Mutations in an antibody Fv directed at the Anaeromyxobacter acetolactate synthase small subunit

The Fv covered a surface of the Anaeromyxobacter acetolactate synthase small subunit formed by an arginine-rich helical face, neighbouring loops and a few strand residues. All structures and outcomes described here were computed predictions, not laboratory measurements.

Target sequence: MVEKIEQLPSGNIHTLSLLVENKPAVLQRIAGLFARRGYNIESLAVGPTERPEYSRMTVVVRLTQRPVEQAIRQLQKLIPVIEVKELSPNDKIERELVLIKIKTPEKNHAELRAIADTYEAQIVDVSPDALMIEATGTAAKLDALEERLAVFGITELCRSGAIALERGFKTLAPPHLKEG

Starting Fv: VH: EVQLQESGPSLVKPSQTLSLTCSVTGDSITSHSWSWIRKFPGNKLEYMGYISLSGSTYYHPSLKSRISITRDTSKNQYYLQLNSVTTEDTATYYCARYPLEYWGQGTSVTVSS VL: DIVLTQSPATLSVTPGDSVSLSCRASQSVDDELHWYQQKSHESPRLLIKYAKKLLSGIPSRFSGSGSGTDFTLSINSVETEDFGMYFCQQDDLLPFTFGGGTKLEIK

Predicted starting complex, target first:
């Protein structure tokens, strides 16, 4: 069994949670800011929230020359950005999905099924000379799965990017919805 | 109100390690980035580095081989460790919350044999 | 590294005079420039953040202007409590840097 130890982020990696208006061009404004400031995006995921008027973005950024507080402040200046928070490694739940395509002869399919079962992954497509494996989990789990599958020849791989929420009672919510 | 207080030795011998503690009240150490700054004789200020809310660190390139900034979240404290000090490290050392609005009172450290 | 050059190094004035202190950056720092006052045996005190934003509790005779590379701290009608050192500081790019300071002293 492979138990994934959750990796601590490097000193340059930051997870930002954004609550944004569900309006056109919001992503373009955020991307433009990152380009102008040289913030390297390691991953970006955006999707709906429990409230249809808002979207949540999870942005993992690499910052070598600029403080993360600058990125937060610059994002907060954008009108469609409602809230921004850096999520601490010890105070978040973070998950990602991967699809992995492997070109391999049928004789290897049984071994690949056993590996998928070990990682609680699923085979989602089968052909005579290829398999596709789906997995969810922490980055460490997915990295280990990818490493284990590399010997069989990964031909195509797609990771969703992480999504994350803060642990406990705290929420990232618009100011008018907070008690007070 | 956020308050910061430096503590540690005022005299350190050359080649030894300077160790300072910053005690923080009125704020959680995991909510912001926390800095060390020093002021040399002659009024020159140097930003030494920080520890971020995630626990990641930044160090000034001139200090990178000798400096360590760590924290203990259960005590709400963070620490400066500067190895292999010389007389050039004589300074007043400040802890501060980034952005640098809240500073400790400073602690004077002399490196002398 | 971004070098911040403050001028003049010393400014001797009589209370009631109005003064301007200069900070010039070796490259643009946009508005990421902050002004501090430090009196003898005290910690630096933030006066103005982001070039122009006066902190709560700082007298309105202090003001900041500029962007990019050229920044000015102005004190309208200096009071005796204003004498001391003034530093600019940038946090646009690491390493963060401070200017060499301007000493404001009584004439």
């Amino acid at each position: 069994m492979v138990e994934k130890i959750e990796q601590l982020p490097s000193g340059n990696i930051h997870t930002l949670s954004l609550l944004v208006e569900n309006k056109p061009a919001v992503l373009q404004r955020i991307a433009g800011l990152f380009a102008r400031r040289g913030y390297n995006i390691e991953s970006l995921a955006v999707g709906p929230t429990e409230r249809p008027e808002y979207s949540r973005m999870t942005v993992v950024v690499r910052l070598t020359q600029r403080p993360v507080e600058q990125a937060i402040r610059q994002l907060q200046k954008l009108i469609p950005v409602i809230e921004v928070k850096e999520l601490s490694p010890n105070d978040k739940i973070e998950r990602e999905l991967v699809l992995i395509k492997i070109k391999t002869p049928e004789k290897n399919h049984a071994e690949l099924r056993a590996i998928a079962d070990t990682y609680e992954a699923q085979i989602v497509d089968v052909s005579p000379d290829a398999l596709m494996i789906e997995a969810t989990g922490t980055a460490a789990k997915l990295d280990a799965l990818e490493e284990r599958l590399a010997v069989f020849g990964i031909t195509e791989l797609c990771r969703s990017g992480a999504i994350a929420l803060e642990r406990g009672f705290k929420t990232l919510a618009p100011p008018h919805l907070k008690e007070g | 109100e956020v308050q910061l207080q430096e503590s540690g030795p005022s005299l350190v011998k050359p080649s030894q390690t300077l160790s300072l503690t910053c005690s923080v009240t009125g704020d959680s150490i995991t909510s912001h980035s926390w800095s060390w700054i020093r002021k040399f004789p002659g009024n020159k200020l140097e930003y030494m580095g920080y520890i971020s809310l995630s626990g990641s660190t930044y160090y000034h390139p001139s200090l990178k081989s000798r400096i360590s900034i760590t924290r203990d979240t259960s005590k709400n404290q963070y620490y400066l460790q500067l190895n292999s000090v010389t007389t050039e490290d004589t300074a007043t050392y400040y802890c501060a919350r980034y952005p640098l609005e809240y500073w400790g009172q400073g602690t004077s450290v002399t490196v002398s044999s | 590294d971004i070098v911040l050059t403050q001028s003049p190094a010393t400014l001797s004035v009589t209370p009631g005079d109005s003064v301007s202190l200069s900070c010039r950056a070796s490259q643009s720092v946009d508005d990421e420039l902050h002004w501090y006052q430090q009196k003898s045996h005290e910690s630096p005190r933030l006066l103005i953040k982001y070039a122009k934003k006066l902190l709560s509790g700082i007298p309105s005779r202090f003001s900041g202007s500029g962007s990019g590379t050229d920044f000015t701290l102005s004190i309208n009608s200096v009071e005796t409590e204003d004498f001391g050192m003034y530093f600019c500081q940038q946090d646009d790019l690491l390493p963060f840097t401070f200017g060499g300071g301007t000493k404001l002293e009584i004439k």

Numbering is sequential along each chain rather than by an antibody scheme. Initially, light-chain D30, D31, E32 and D92 faced a basic patch comprising target R37, R66, R73 and K77, and CDR-L3 followed target Q65 to P67. The heavy chain met target P67 and E69, with CDR-H2 reaching target G11, E86 and P89. Each mutant was built on and compared with the template, the best design up to that point.

(1) Heavy-chain S52->T + Y98->L altered a CDR-H2 serine without a persistent contact and the CDR-H3 tyrosine lying against target P67 and E69. The mutant ranked far worse and was discarded. No reliable binding pose emerged. Leucine may have been unable to replace the broad aromatic surface, although the two mutations were not separated.

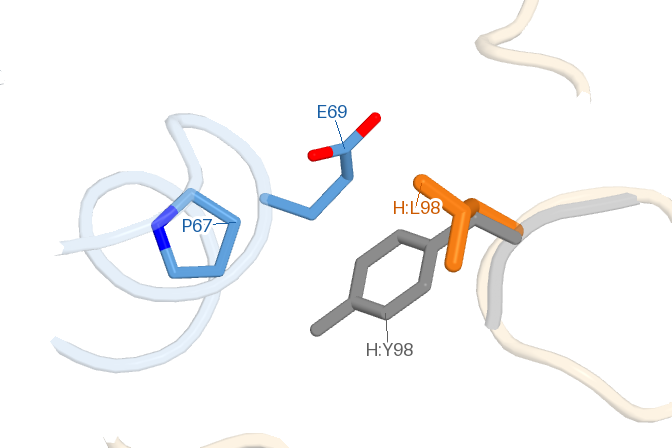
Heavy-chain Y98->L beside target P67 and E69, with the old side chain gray, the new one orange and target residues blue. Here and below, any dashes link polar atoms that lie close in one sampled model; only those that persist from model to model count as bonds in the text.

(2) Light-chain E32->Q + Y50->E changed two partners of target R73. In CDR-L1, E32 formed salt bridges with target R37 and R73 and a hydrogen bond with Q74; in CDR-L2, Y50 rested on and hydrogen-bonded to target R73. Predicted binding was far weaker, and the template was retained. The Fv could not be placed with confidence, suggesting that an acid at the tyrosine's position could not replace the original carboxylate and ring.

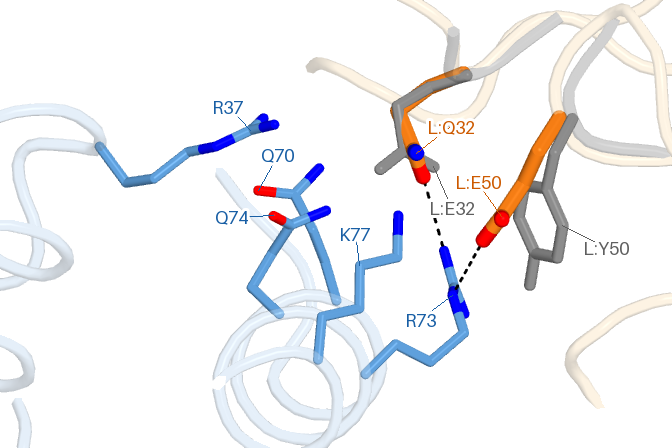
Light-chain E32->Q + Y50->E with target R37, R73 and Q74.

(3) Heavy-chain S56->K + Y98->R replaced a CDR-H2 serine hydrogen-bonded to the target G11 backbone and the tyrosine covering target P67 and E69. This pair ranked far worse and was dropped. Without a dependable pose the cause remained uncertain, but losing the ring and adding two positive charges near a largely basic surface were both plausible.

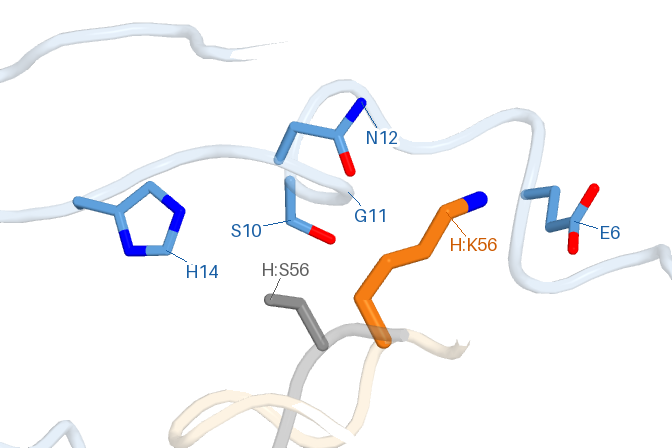
Heavy-chain S56->K near target S10, G11 and H14.

(4) Heavy-chain Y50->S + T57->W involved two CDR-H2 residues: the tyrosine grazed target P67, and the threonine had no regular partner. The ranking was essentially unchanged, so the template stayed. Neither new residue engaged the target, although the pose moved and light-chain E32 lost its hydrogen bond to target Q74. Both positions appeared peripheral enough to tolerate large changes in size.

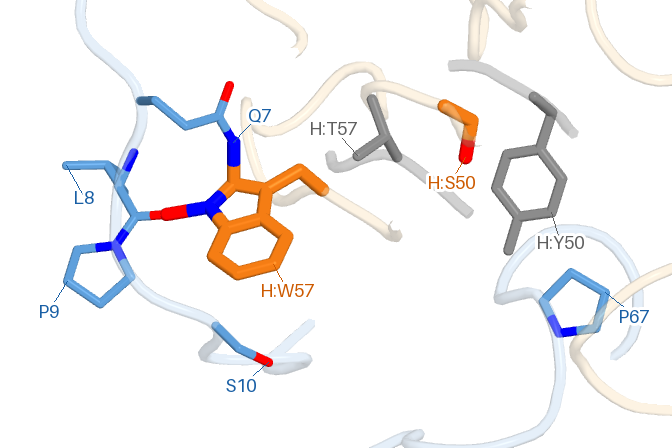
Heavy-chain Y50->S + T57->W with target Q7 to S10 and P67.

(5) Heavy-chain S52->T + light-chain D92->S changed the noncontacting serine and a CDR-L3 aspartate that formed salt bridges with target R37 and R66. The mutant was predicted to bind more tightly and became the template. Light-chain S92 hydrogen-bonded to target R66 and kept the position's backbone bond to Q70, while heavy-chain T52 made no lasting contact. In the shifted pose, light-chain E32 gained a hydrogen bond to target Q70, and heavy-chain Y98 left target P67. A small neutral residue may have let the loop settle more favorably despite the lost salt bridges, but the threonine could also have contributed.

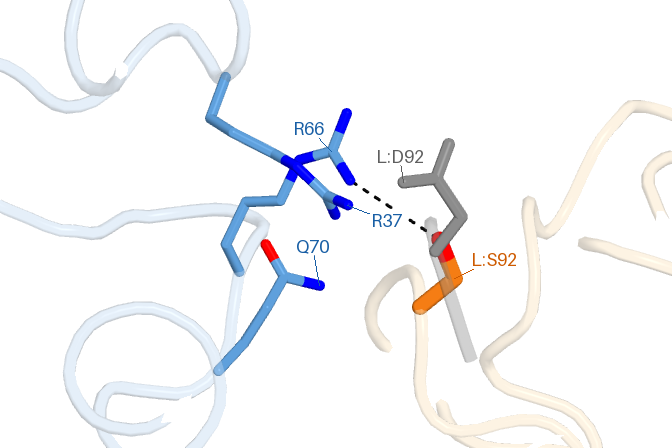
Light-chain D92->S among target R37, R66 and Q70.

(6) Light-chain S92->D + F96->L exchanged the serine bonded to target R66 and Q70 and the CDR-L3 phenylalanine resting on target P67. It ranked far worse and was not kept. The aspartate recovered both salt bridges, but leucine only skimmed the proline. As the Fv moved, light-chain D31 lost its salt bridge to target R73, and light-chain E32 lost contact with target Q70. Aromatic rings stack well against proline, and the recovered charge pairs apparently did not offset these losses.

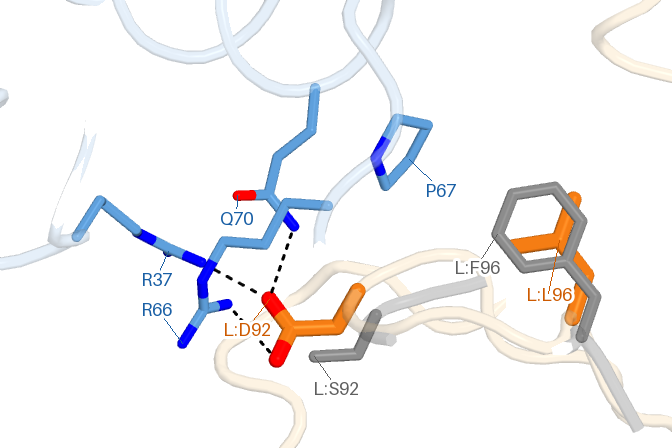
Light-chain S92->D + F96->L with target R37, R66, P67 and Q70.

(7) Light-chain Y50->Q + F96->I removed the rings contacting target R73 and P67, respectively. Weaker binding was predicted, leaving the template in place. Glutamine still lay against the arginine but made no hydrogen bond to it, and isoleucine scarcely reached the proline. In the altered pose, light-chain D91 gained a salt bridge to target R73, while light-chain D31 and E32 lost theirs to target R73 and R37, respectively. Poorer proline packing was again a likely contributor.

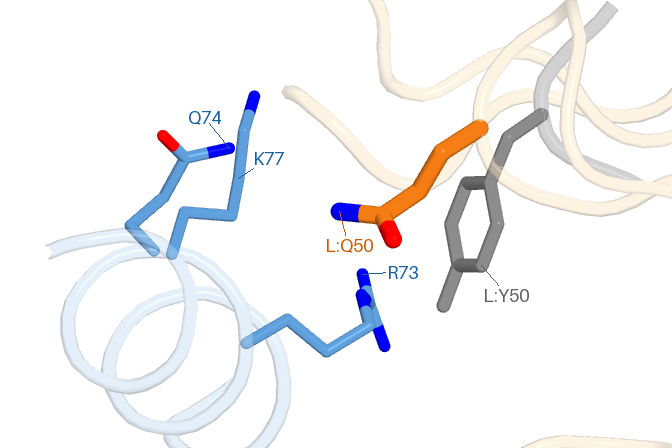
Light-chain Y50->Q beside target R73, Q74 and K77.

(8) Heavy-chain S54->N + S56->G replaced two CDR-H2 serines, the first brushing target H14, E86 and P89 and the second bonded to the target G11 backbone. The mutant ranked better, and both mutations were carried forward. Asparagine hydrogen-bonded to target E86 and sat against P89, whereas glycine made only slight contact with target G11. The pose adjusted, returning heavy-chain Y98 to target P67 but breaking the salt bridge from light-chain E32 to target R73. The longer amide probably spanned a gap that serine could not, perhaps aided by glycine's flexibility.

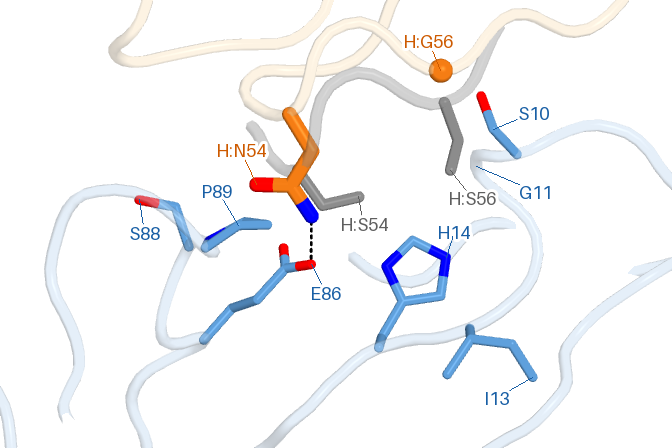
Heavy-chain S54->N + S56->G with target G11, H14, E86 and P89.

(9) Heavy-chain L53->G + light-chain F96->L trimmed a CDR-H2 leucine loosely touching target E86 and S88 and the ring on target P67. The pair ranked worse and was set aside. Glycine made no sustained contact, and the new leucine hardly met the proline, although light-chain L94 now packed against it. The missing ring was a likely cause; a second glycine may also have loosened CDR-H2.

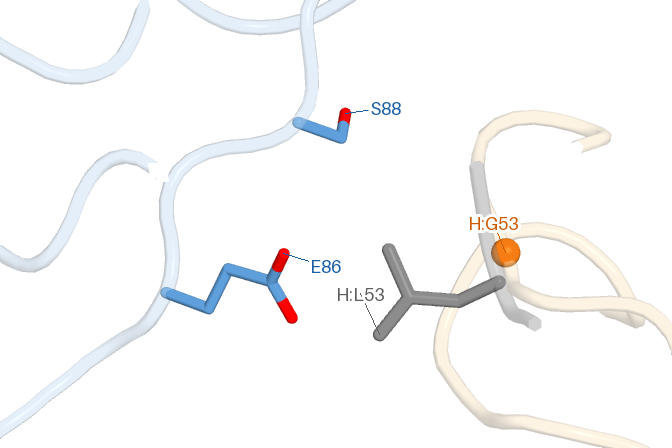
Heavy-chain L53->G near target E86 and S88.

(10) Heavy-chain G56->A + light-chain D30->N changed the glycine bordering target G11 and the CDR-L1 aspartate salt-bridged to target R37. This mutant was predicted to bind far more weakly and was rejected. Alanine packed against target G11, but asparagine merely brushed target R37 and R66. The pose moved, costing the hydrogen bonds from light-chain E32 to target Q74 and light-chain S92 to target Q70. Because asparagine resembles aspartate in shape, the lost charge was suspected, though the added methyl might also have displaced the Fv.

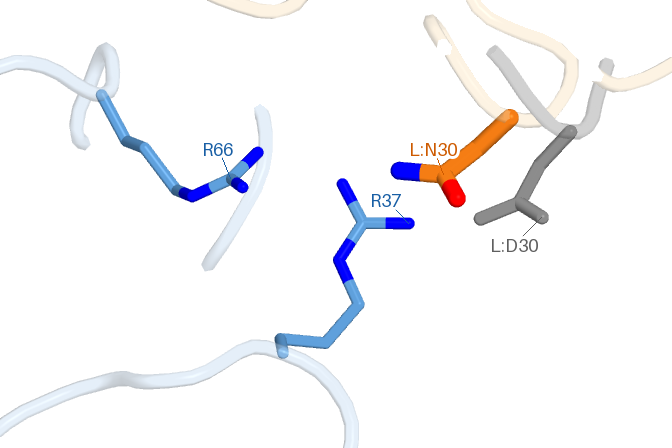
Light-chain D30->N with target R37 and R66.

(11) Heavy-chain T57->S + light-chain D30->G altered the noncontacting threonine and the aspartate paired with target R37. The template was kept, as the mutant ranked far worse. Neither new residue held a contact, and a new hydrogen bond from heavy-chain N54 to the target G11 backbone did not compensate. Since heavy-chain position 57 had tolerated tryptophan, the lost salt bridge was the likelier explanation.

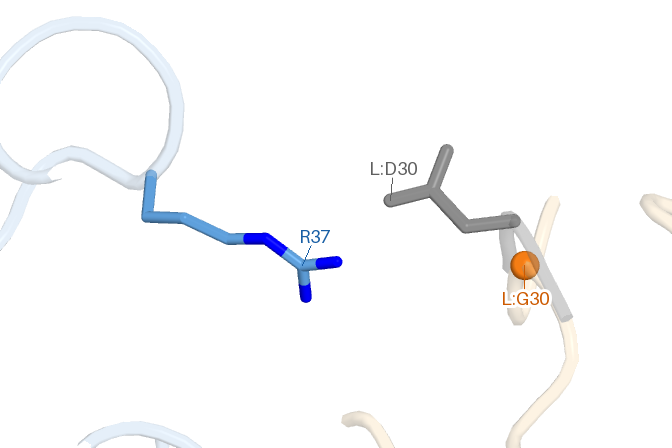
Light-chain D30->G opposite target R37.

(12) Light-chain D30->Y + S92->Y replaced the acid facing target R37 and the serine whose backbone bonded to target R66 and Q70. Much weaker binding was predicted, and neither mutation was adopted. No trustworthy pose was obtained. Besides removing the charge pair, two bulky rings may have crowded this polar region.

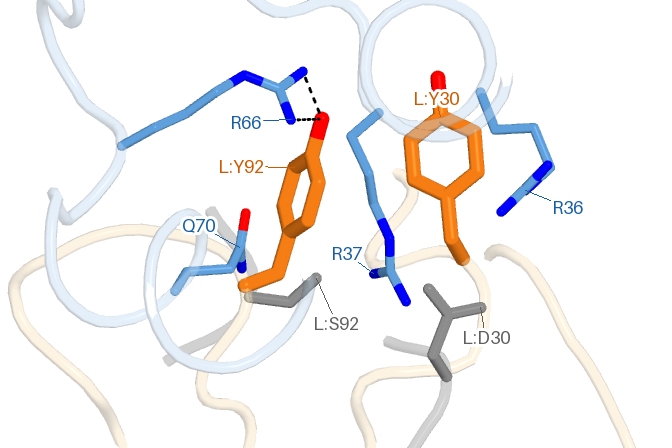
Light-chain D30->Y + S92->Y with target R36, R37, R66 and Q70.

(13) Heavy-chain T52->S + L53->Q restored the original serine at a noncontacting position and replaced the leucine at the edge of target E86 and S88. The mutant ranked better and took over as template. Serine lightly touched target H14, glutamine remained marginal to target E86 and S88, and heavy-chain N54 gained a hydrogen bond to target H14. The mutated residues' own contacts explained little; they may have repositioned the asparagine or better suited the polar surroundings.

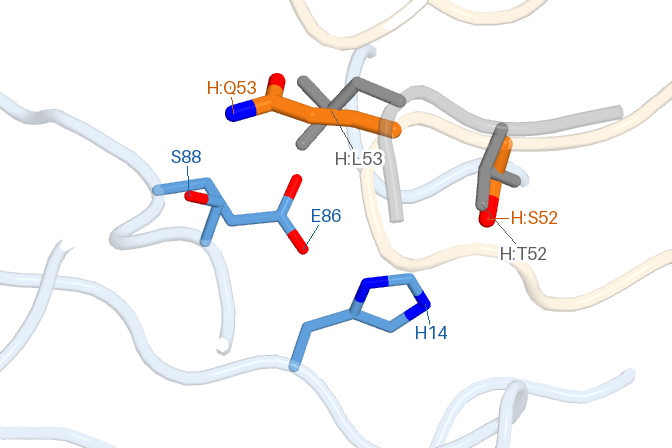
Heavy-chain T52->S + L53->Q beside target H14, E86 and S88.

(14) Light-chain L94->Y + F96->M changed a CDR-L3 leucine that lay along target Q65 and R66, sharing a backbone hydrogen bond with Q65, and the ring on target P67. It was predicted to bind more weakly and was not retained. Tyrosine spread over target Q65 to P67 without that bond, and methionine made no stable contact. Light-chain S92 also lost its backbone bonds to target R66 and Q70. New heavy-chain contacts with target R66 and E69 apparently could not make up for the disturbed CDR-L3.

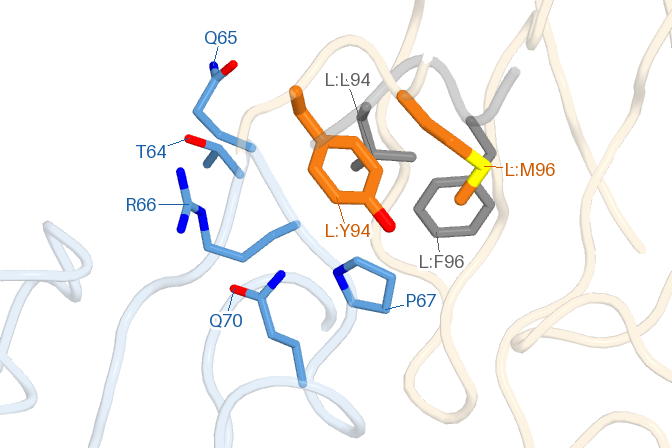
Light-chain L94->Y + F96->M along target Q65, R66, P67 and Q70.

Mutant 13 was the best design overall, ranking far better than the starting Fv, with a confidently predicted interface. It carried heavy-chain L53->Q + S54->N + S56->G and light-chain D92->S.

Final Fv: VH: EVQLQESGPSLVKPSQTLSLTCSVTGDSITSHSWSWIRKFPGNKLEYMGYISQNGGTYYHPSLKSRISITRDTSKNQYYLQLNSVTTEDTATYYCARYPLEYWGQGTSVTVSS VL: DIVLTQSPATLSVTPGDSVSLSCRASQSVDDELHWYQQKSHESPRLLIKYAKKLLSGIPSRFSGSGSGTDFTLSINSVETEDFGMYFCQQDSLLPFTFGGGTKLEIK

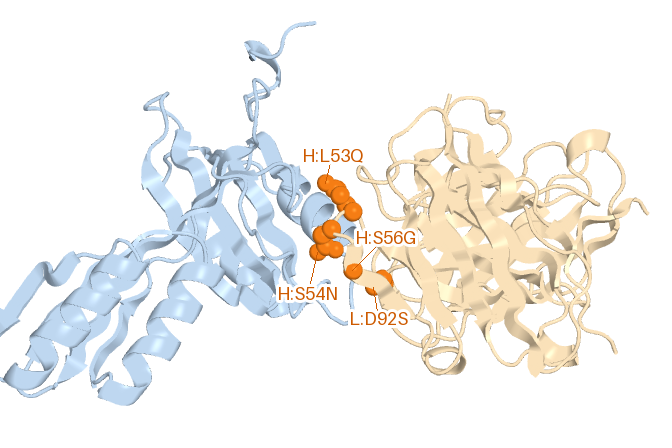
The final complex, with the target pale blue, the Fv pale orange and side chains differing from the start as orange spheres.

Although the mutations were made in pairs, leaving individual roles inferred, the predictions favored a consistent arrangement. Acids at light-chain 30, 31 and 32 met target R37, R73 and K77, with light-chain Y50 against target R73. Aromatic light-chain F96 and heavy-chain Y98 covered target P67, and heavy-chain S33 hydrogen-bonded to target E69. A small serine at light-chain 92 and leucine at 94 supported backbone hydrogen bonds to target Q65, R66 and Q70. In CDR-H2, polar residues at heavy-chain 52 to 54 and glycine at 56 were preferred, with heavy-chain N54 finally bonding to target H14 and the G11 and I13 backbones. The predictions disfavored every mutant that neutralized light-chain D30 or E32, or removed the ring from light-chain Y50, light-chain F96 or heavy-chain Y98.